Side-chain changes in an antibody Fv modelled against a penicillin-binding protein transpeptidase domain

The site poses a problem of mixed chemistry. It centres on an extended strand of mostly small residues, where a binder must satisfy backbone hydrogen-bonding groups, accommodate a charged lysine and find nonpolar surface to cover. The target is a penicillin-binding protein transpeptidase domain-containing protein from the Parcubacteria group, and the sequence may represent a single domain. Every structure and effect described here is computed, not measured.

Target: MSVAVAAKTGTAQVPKKGCSDCYNIWISAFAPYEDPKIVLIIMLEDVEGKLSGVVVPVAKEILNWYFSK

Starting Fv: VH: EVQLVESGGGVVQPGRSLRLSCAASGFTLNKYPTHWVRQAPGKGLEWVAVIIGPAGRIYYADSVKGRFTISRDNSKSTLYLQMNNLRAEDTAVYYCAREPIRETGGIYELQDYFDYWGQGTLVTVSS VL: QSVLTQPPSVSAAPGQKVTISCSGSSSNIGINDVSWYQQLPGTAPKLLIYDNNKRPSGIPDRFSGSKSGTSATLGITGLQTGDEADYYCGTSEDSFGARVFGGGTKLTVL

A model of the two together, with the target as the first chain:
């Protein structure tokens, strides 16, 4: 069952932690948008390159599981 | 065409109350985060409050928390700001502003900016 | 007192270029996108730049924006007398709800 999700992603460069091009990437989401039942916050630490799209599929999978169980 | 029109400003004494209205047209009010932003005379912009989405999640600036209440009437497409216990530092032009929503594949992306503003309504708190 | 820091004023001659800086922190500009607003005298603010460097329809390409680290910059080239206005940067504080602005920059075209 698909529900409407409201989300905001963030990306912050991590200065010089043994990785020359690393970012902390996070998503803050709540669902359903019309009547929120859950808030989900995920952070991926020290991800190489700017991969904000990686965290979105992860959040969607967790929320789909939550609302289908 | 998106329009926002504020009203209800005026001169009031400290400690008194005032309710501002913002008539919205050209969009579904409860779908978009909608904000109040104020500007004291000769000063910069200060964010005041937001109401987000159909469920109406609300956030306030610390400077107004406990005194101001944001609300809306979706059937009238109108956003409100109830201002209680007004102080001299609340003197400002009050704007309502819309935050756009980007909808992609069941995700409503929240944003960091306001795409439409009203003309503002002046509130003067003076003895 | 503004959360984001802008110079109080800048000036340049018609046809020239100017930049306006906006300095913030890791909790605002560092993780969120920056927008810029133009406020002509006696009018409401108008969106000029969003998502750090994008222009809404109707905004000419002589207006540009950029972001690096915890700072952002608005660039204006080919200055016209009609560009005299106050300019504000803005963004989110943290991830939800709250918004913050710079103190504003008065642009004078001499």

Binder residues carry the prefix H: (heavy chain) or L: (light chain), and unprefixed residues belong to the target. Numbering is sequential along each chain, not by an antibody scheme. In the starting model, CDR-H3 pairs with the strand backbone at V5 and A7, CDR-H2 lies against F30, Y33, E34 and P36, and H:D112 and L:N32 engage K8. Each trial is compared with the reference, the best design up to that point.

Trial 1. The changes are H:G106W and H:E109Y, both in CDR-H3. The glycine makes a backbone hydrogen bond with V5, and the glutamate only grazes A7. The variant ranks higher and becomes the reference. H:W106 keeps the bond and spreads over M1, V5, V56 and K60, while H:I107 gives up its contacts with V5 and K60. H:Y109 makes only glancing contacts, and L:S92 and L:S95 gain hydrogen bonds to K8. Covering nonpolar surface with the indole is a plausible source of the gain, although removing the glutamate's charge may also help.

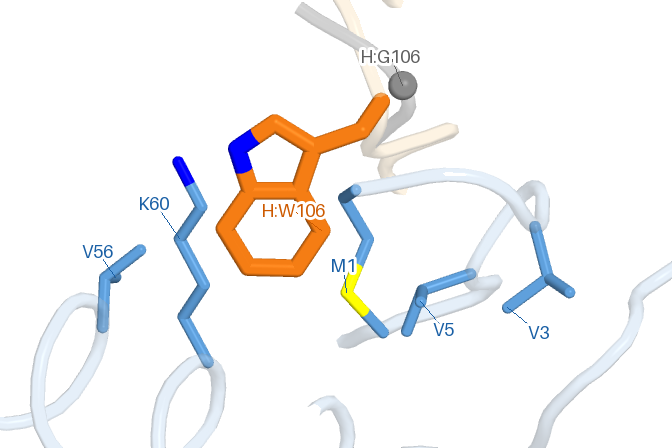
H:G106W beside M1, V5, V56 and K60, with the old side chain gray, the new one orange and target residues blue. Throughout, dashed lines are the polar contacts of just the one model drawn; the text follows the consensus of the predictions, so the two can differ.

Trial 2. H:P54V, H:W106D and L:G30L are combined. The proline rests against Y33 and E34, the tryptophan covers the patch around V5, and the glycine skims A12. The calculation strongly disfavors this set. H:D106 contacts and hydrogen-bonds to M1 and keeps the backbone bond to V5, but leaves V56 and K60. H:V54 loses Y33, and L:L30 meets A12. A small charged group probably replaces the indole's nonpolar cover poorly, though the proline change may share the cost.

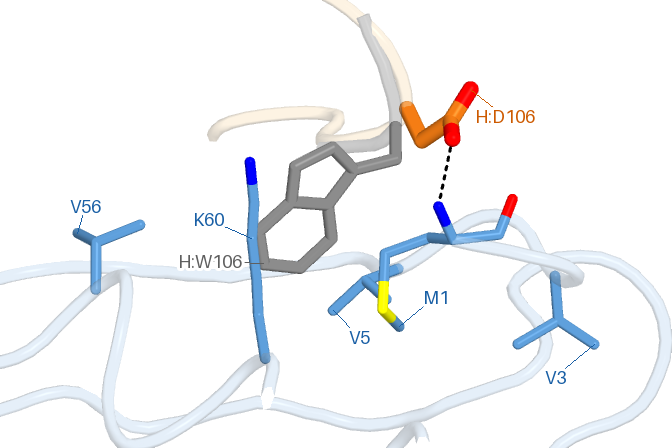
H:W106D shown with M1, V3, V5, V56 and K60.

Trial 3. H:G53Q in CDR-H2 accompanies L:S92I and L:F96L in CDR-L3. The glycine lies at the edge of Y33, the serine hydrogen-bonds to K8, and the phenylalanine sits against S28, A29 and F30. The design comes out far behind in the prediction. No reliable binding arrangement emerges, so crowding at H:53, loss of the hydroxyl and loss of the ring all remain possible causes.

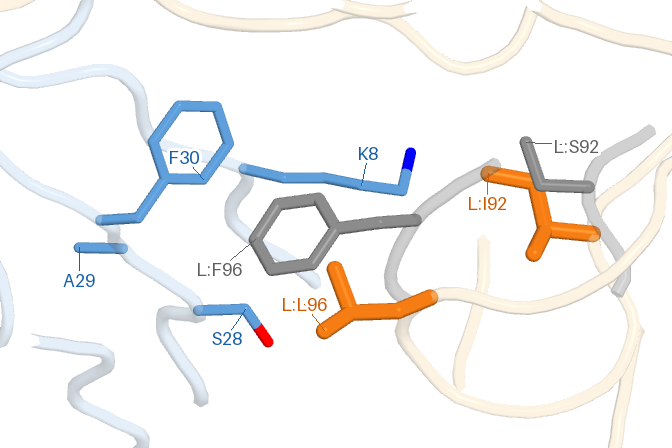
L:F96L and L:S92I near K8, S28, A29 and F30.

Trial 4. The changes are H:L110I and L:F96P. The leucine contacts A6, K8 and F30 and bonds to the A7 backbone, and the phenylalanine covers S28 to F30. The pair ranks much lower. The complex is too uncertain to read contacts from. Branching near the backbone could fit poorly at H:110, and proline both removes an aromatic ring and constrains CDR-L3.

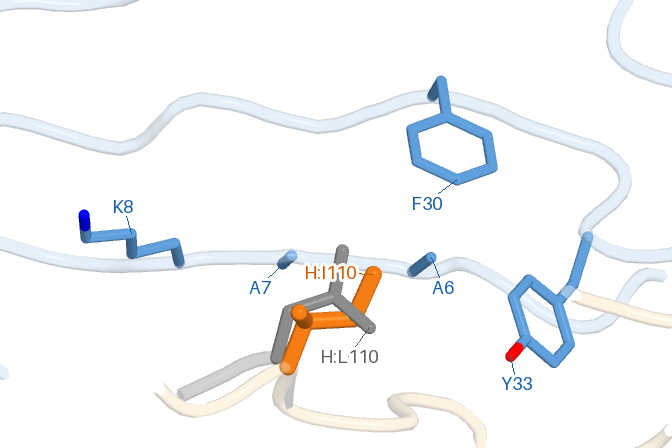
H:L110I with A6, A7, K8, F30 and Y33.

Trial 5. H:Y109L, H:L110F and L:I31R are made together. The tyrosine brushes A7, T9 and V56, the leucine lies on A6, K8 and F30, and the CDR-L1 isoleucine touches W26. The set is predicted to be beneficial, and all three changes enter the reference. H:L109 settles against A7, and H:F110 trades F30 for Y33 while keeping its other contacts. L:R31 retains W26 and adds a backbone bond to T11. Closer nonpolar fit along the strand may explain the gain, but no single change can be credited.

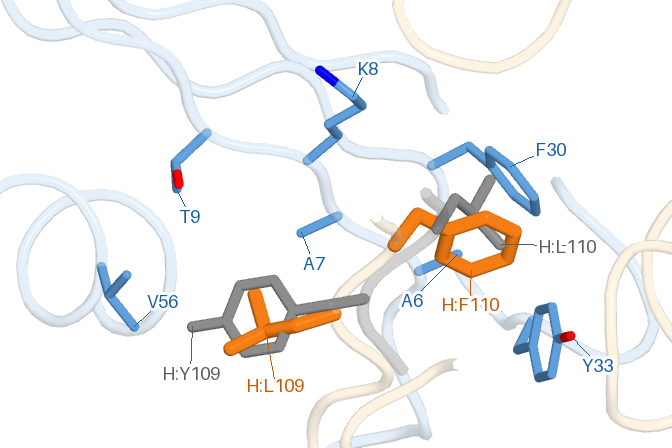
H:L110F and H:Y109L beside A6 to T9, F30, Y33 and V56.

Trial 6. H:R57W and L:R31L replace arginines that lie against F30 and W26, respectively, the latter also bonding to the T11 backbone. The prediction is essentially neutral, and the reference stands. H:W57 contacts P36 instead of F30, while L:L31 keeps W26 and the T11 bond and adds G10. A bond between backbones needs no particular side chain, which may explain the tolerance at L:31, although opposing effects could be cancelling.

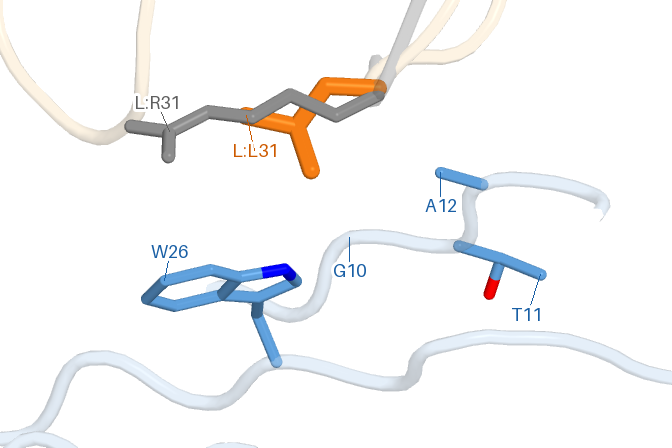
L:R31L with G10, T11, A12 and W26.

Trial 7. H:G53W is paired with H:F110Y. The glycine is in marginal contact with Y33, and the phenylalanine sits among A6, K8 and Y33. The pair is predicted to be strongly deleterious. The model finds no dependable placement for the Fv. An indole may not fit in place of the glycine, or the added hydroxyl may be buried without a partner.

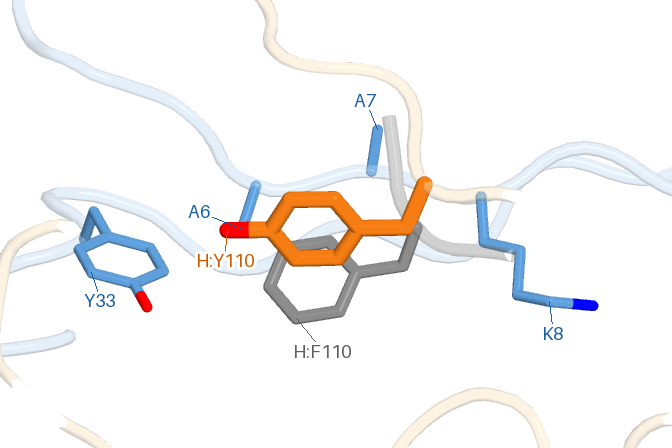
H:F110Y among A6, A7, K8 and Y33.

Trial 8. The changes are H:Y108S and L:S92G. The tyrosine lies against A4 and Y33 and pairs through its backbone with V5 and A7, whereas the serine now makes only slight contact with K8. The variant ranks far below the reference. H:S108 keeps the backbone bonds but loses the side-chain contacts. L:G92 remains marginal, H:F110 loses K8, and the positive L:R99 approaches that lysine. The missing ring is the likelier cause, which suggests that strand pairing needs support from side-chain packing.

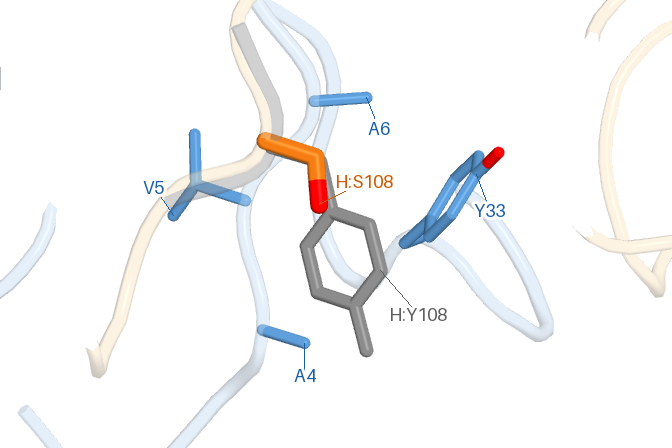
H:Y108S beside A4, V5, A6 and Y33.

Trial 9. H:D112Y and L:R99W alter an aspartate that forms a salt bridge with K8 and an arginine at the fringe of the same lysine. The design ranks about level, and neither change is retained. H:Y112 lies along K8 and hydrogen-bonds to the T9 backbone, while L:W99 stays peripheral. H:E99 takes up a salt bridge with K8 and H:Q111 bonds to it, though the L:N32 bond is lost. These substitute partners may compensate for the aspartate.

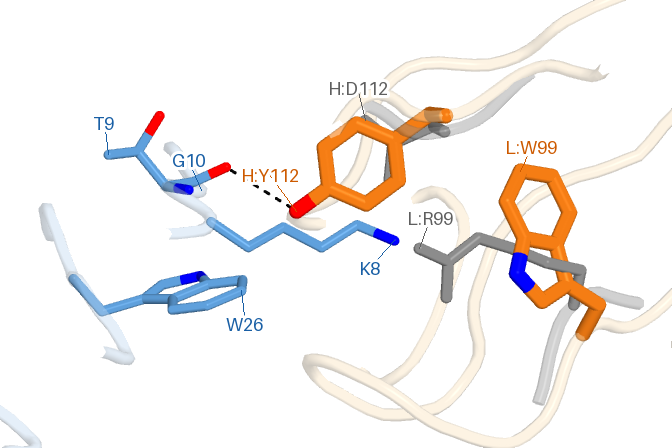
H:D112Y and L:R99W with K8, T9, G10 and W26.

Trial 10. H:Y108G and H:L109P fall in the strand-pairing segment, where the tyrosine contacts A4 and Y33 and the leucine contacts A7. The calculation disfavors them by a wide margin. No trustworthy complex results. Glycine removes the ring and loosens the backbone, and proline restricts it and lacks an amide hydrogen, so either could disrupt the pairing.

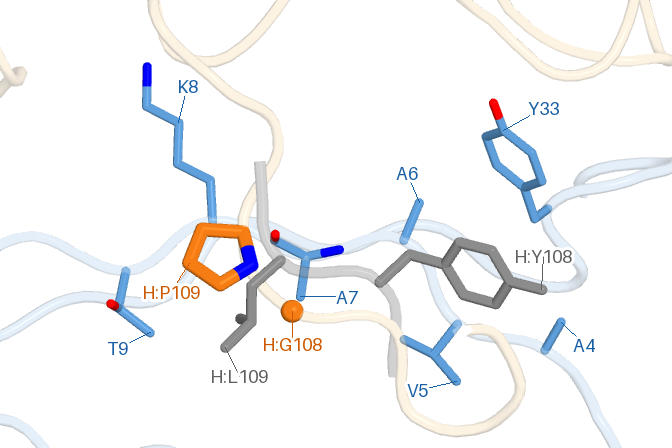
H:Y108G and H:L109P alongside A4 to T9 and Y33.

Trial 11. H:L109I is combined with L:N52M in CDR-L2. The leucine rests on A7, and the asparagine has no persistent target contact. The effect is predicted to be neutral, leaving the reference unchanged. H:I109 touches A7 more lightly, and L:M52 likewise finds no steady partner. An aliphatic side chain of the same size appears acceptable at H:109.

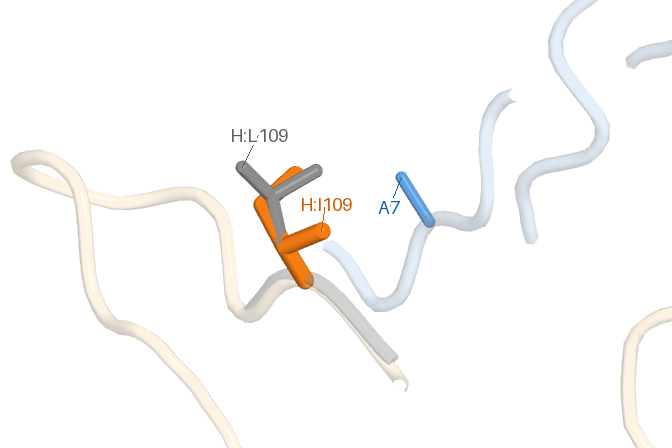
H:L109I next to A7.

Trial 12. The changes are H:G53D, H:Y108M and H:L109F. The original residues skim Y33, cover A4 and Y33, and contact A7, respectively. The variant falls far behind in the prediction. Its binding geometry is unresolved. Possible causes include an acid placed near E34 and the loss of the flat ring at H:108. Bulk at H:109 is a less obvious cause, since an earlier reference accommodates tyrosine there.

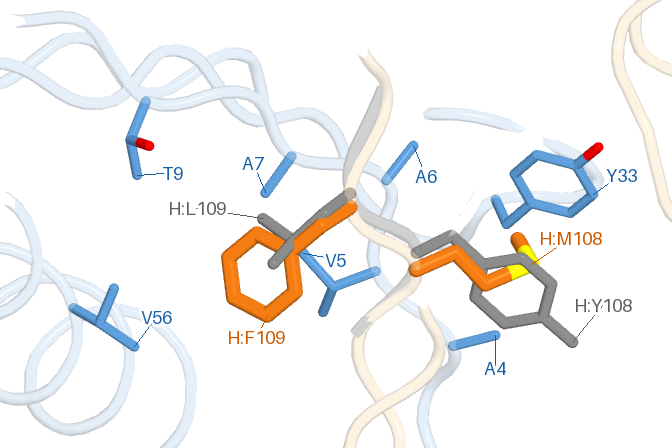
H:Y108M and H:L109F with A4 to A7, T9, Y33 and V56.

Trial 13. H:R57W is made with H:L109V, replacing residues that contact F30 and A7, respectively. The pair ranks much lower. H:W57 touches F30 and P36, H:V109 scarcely reaches A7, and H:F110 shifts from K8 to F30. Because H:R57W is part of a neutral pair in trial 6, suspicion falls on the shorter valine or on the combination. The contacts do not explain the size of the loss, since isoleucine also loosens from A7 with no evident penalty.

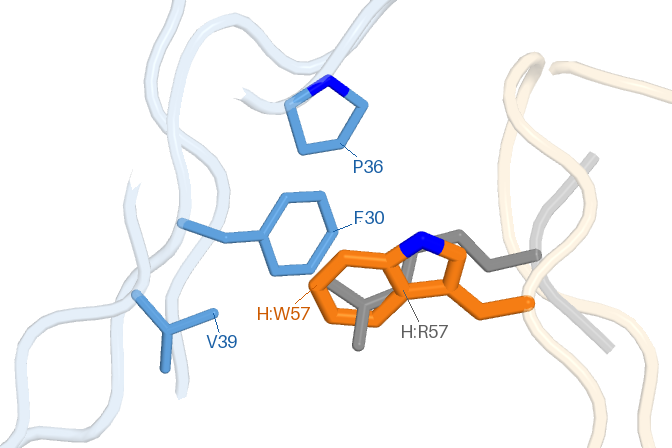
H:R57W near F30, P36 and V39.

Trial 14. H:G53T, H:P54T and H:R57K all lie in CDR-H2. The glycine borders Y33, the proline contacts Y33 and E34, and the arginine contacts F30. The set is predicted to be markedly deleterious. H:T53 reaches F30 and Y33, but H:T54 and H:K57 keep only faint contacts. The bonds from H:K31 to Y33, L:R31 to T11 and L:N32 to K8 disappear, while others form from the light chain. Changes this widespread suggest that reshaping the loop shifts the whole Fv.

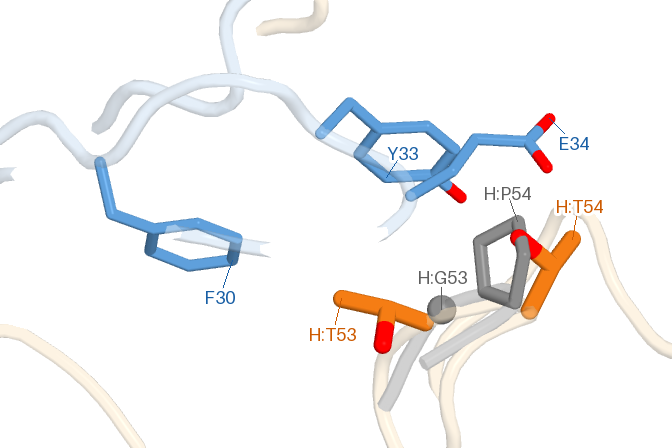
H:P54T and H:G53T beside F30, Y33 and E34.

Trial 15. L:R31I restores the starting residue, and L:N32W changes its neighbour. The arginine contacts W26 and bonds to the T11 backbone, and the asparagine hydrogen-bonds to K8. The calculation favors the variant, which becomes the reference. L:W32 lies across K8, T9 and G10, and L:I31 keeps the T11 bond while moving from W26 to G10. H:Q111 and L:S95 gain backbone bonds to K8, although L:R99 brings a like charge close. The indole probably covers the flat surface at G10 and the lysine's aliphatic stem, but its effect is not isolated.

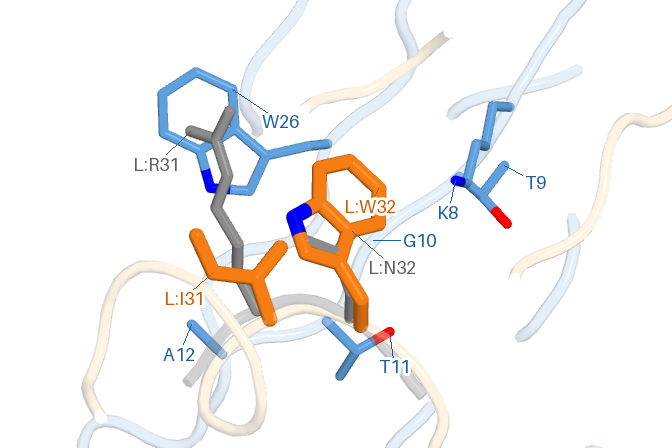
L:R31I and L:N32W with K8 to A12 and W26.

Trial 16. H:D112Y and L:W32Q replace the aspartate that pairs with K8 and the tryptophan spanning K8 to G10. The design comes out far behind in the prediction. H:Y112 contacts K8, but L:Q32 only grazes K8, T9 and W26. H:F110 and H:Q111 disengage from K8, and L:I31 leaves G10. Given the neutral result with H:D112Y in trial 9, losing the indole is the likelier cause, perhaps compounded because no replacement salt bridge appears.

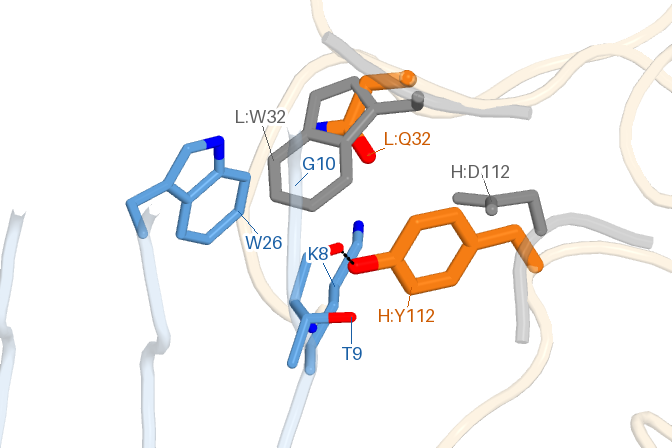
L:W32Q and H:D112Y with K8, T9, G10 and W26.

Trial 17. The changes are H:A55G, H:L109I and L:W32N, at residues that contact P36, A7 and the K8 to G10 stretch, respectively. The variant is strongly disfavored by the calculation. H:G55 exchanges P36 for a backbone bond with E34, and H:I109 loosens from A7. L:N32 hydrogen-bonds to K8 again, but H:Q111 and L:S92 lose their bonds to it and L:I31 loses G10. Since H:L109I appears tolerated in trial 11, the result again points to the indole, though H:A55G may contribute.

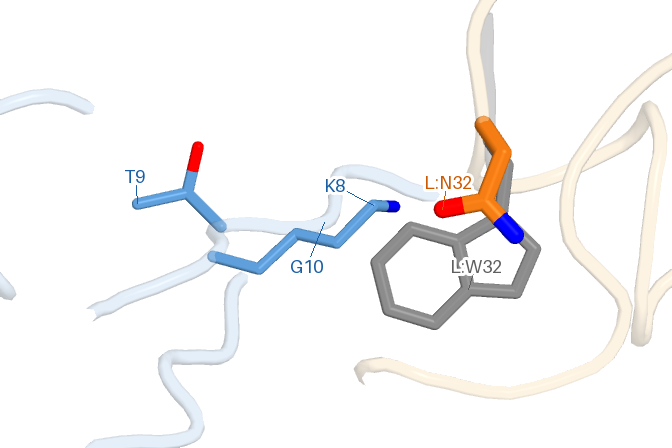
L:W32N beside K8, T9 and G10.

The best design overall is that of trial 15, which differs from the start by H:G106W, H:E109L, H:L110F and L:N32W. It ranks far higher than the starting Fv, and its predicted interface is of moderate confidence.

Final Fv: VH: EVQLVESGGGVVQPGRSLRLSCAASGFTLNKYPTHWVRQAPGKGLEWVAVIIGPAGRIYYADSVKGRFTISRDNSKSTLYLQMNNLRAEDTAVYYCAREPIRETGWIYLFQDYFDYWGQGTLVTVSS VL: QSVLTQPPSVSAAPGQKVTISCSGSSSNIGIWDVSWYQQLPGTAPKLLIYDNNKRPSGIPDRFSGSKSGTSATLGITGLQTGDEADYYCGTSEDSFGARVFGGGTKLTVL

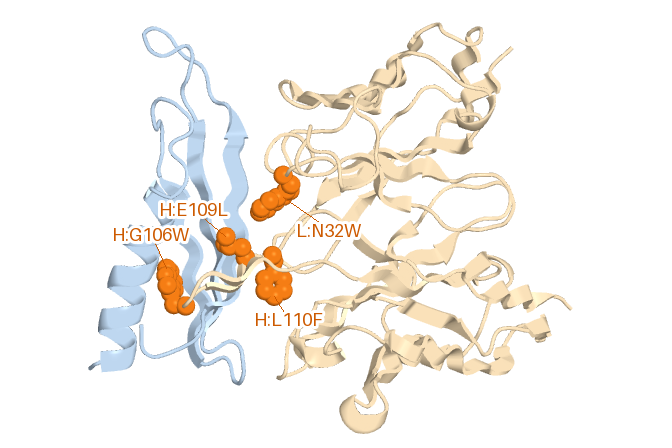
The whole final complex, with the target pale blue, the binder pale orange and side chains that differ from the start as orange spheres.

The predictions favor a binder that pairs with the target strand at V5 and A7 and surrounds that pairing with broad nonpolar side chains. Because the changes are made in groups, the preferences at individual positions are inferences. The best model uses tryptophan at H:106 over M1, V5, V56 and K60, tyrosine at H:108 against A4 and Y33, leucine at H:109 on A7, and phenylalanine at H:110 among A6, K8 and Y33. In the light chain, it uses tryptophan at L:32 across K8 to G10 and phenylalanine at L:96 against S28 and F30. K8 appears best served by nonpolar cover together with polar partners and a carboxylate, supplied here by H:D112. L:31, which binds T11 through its backbone, seems more permissive.

The calculations argue against trading the rings at H:106, H:108, L:32 and L:96 for smaller or polar side chains, and against proline in the pairing segment. They also favor keeping H:G53 and H:P54, since every variant that alters either ranks much lower. An added hydrogen bond does not appear to make up for lost nonpolar cover at this site.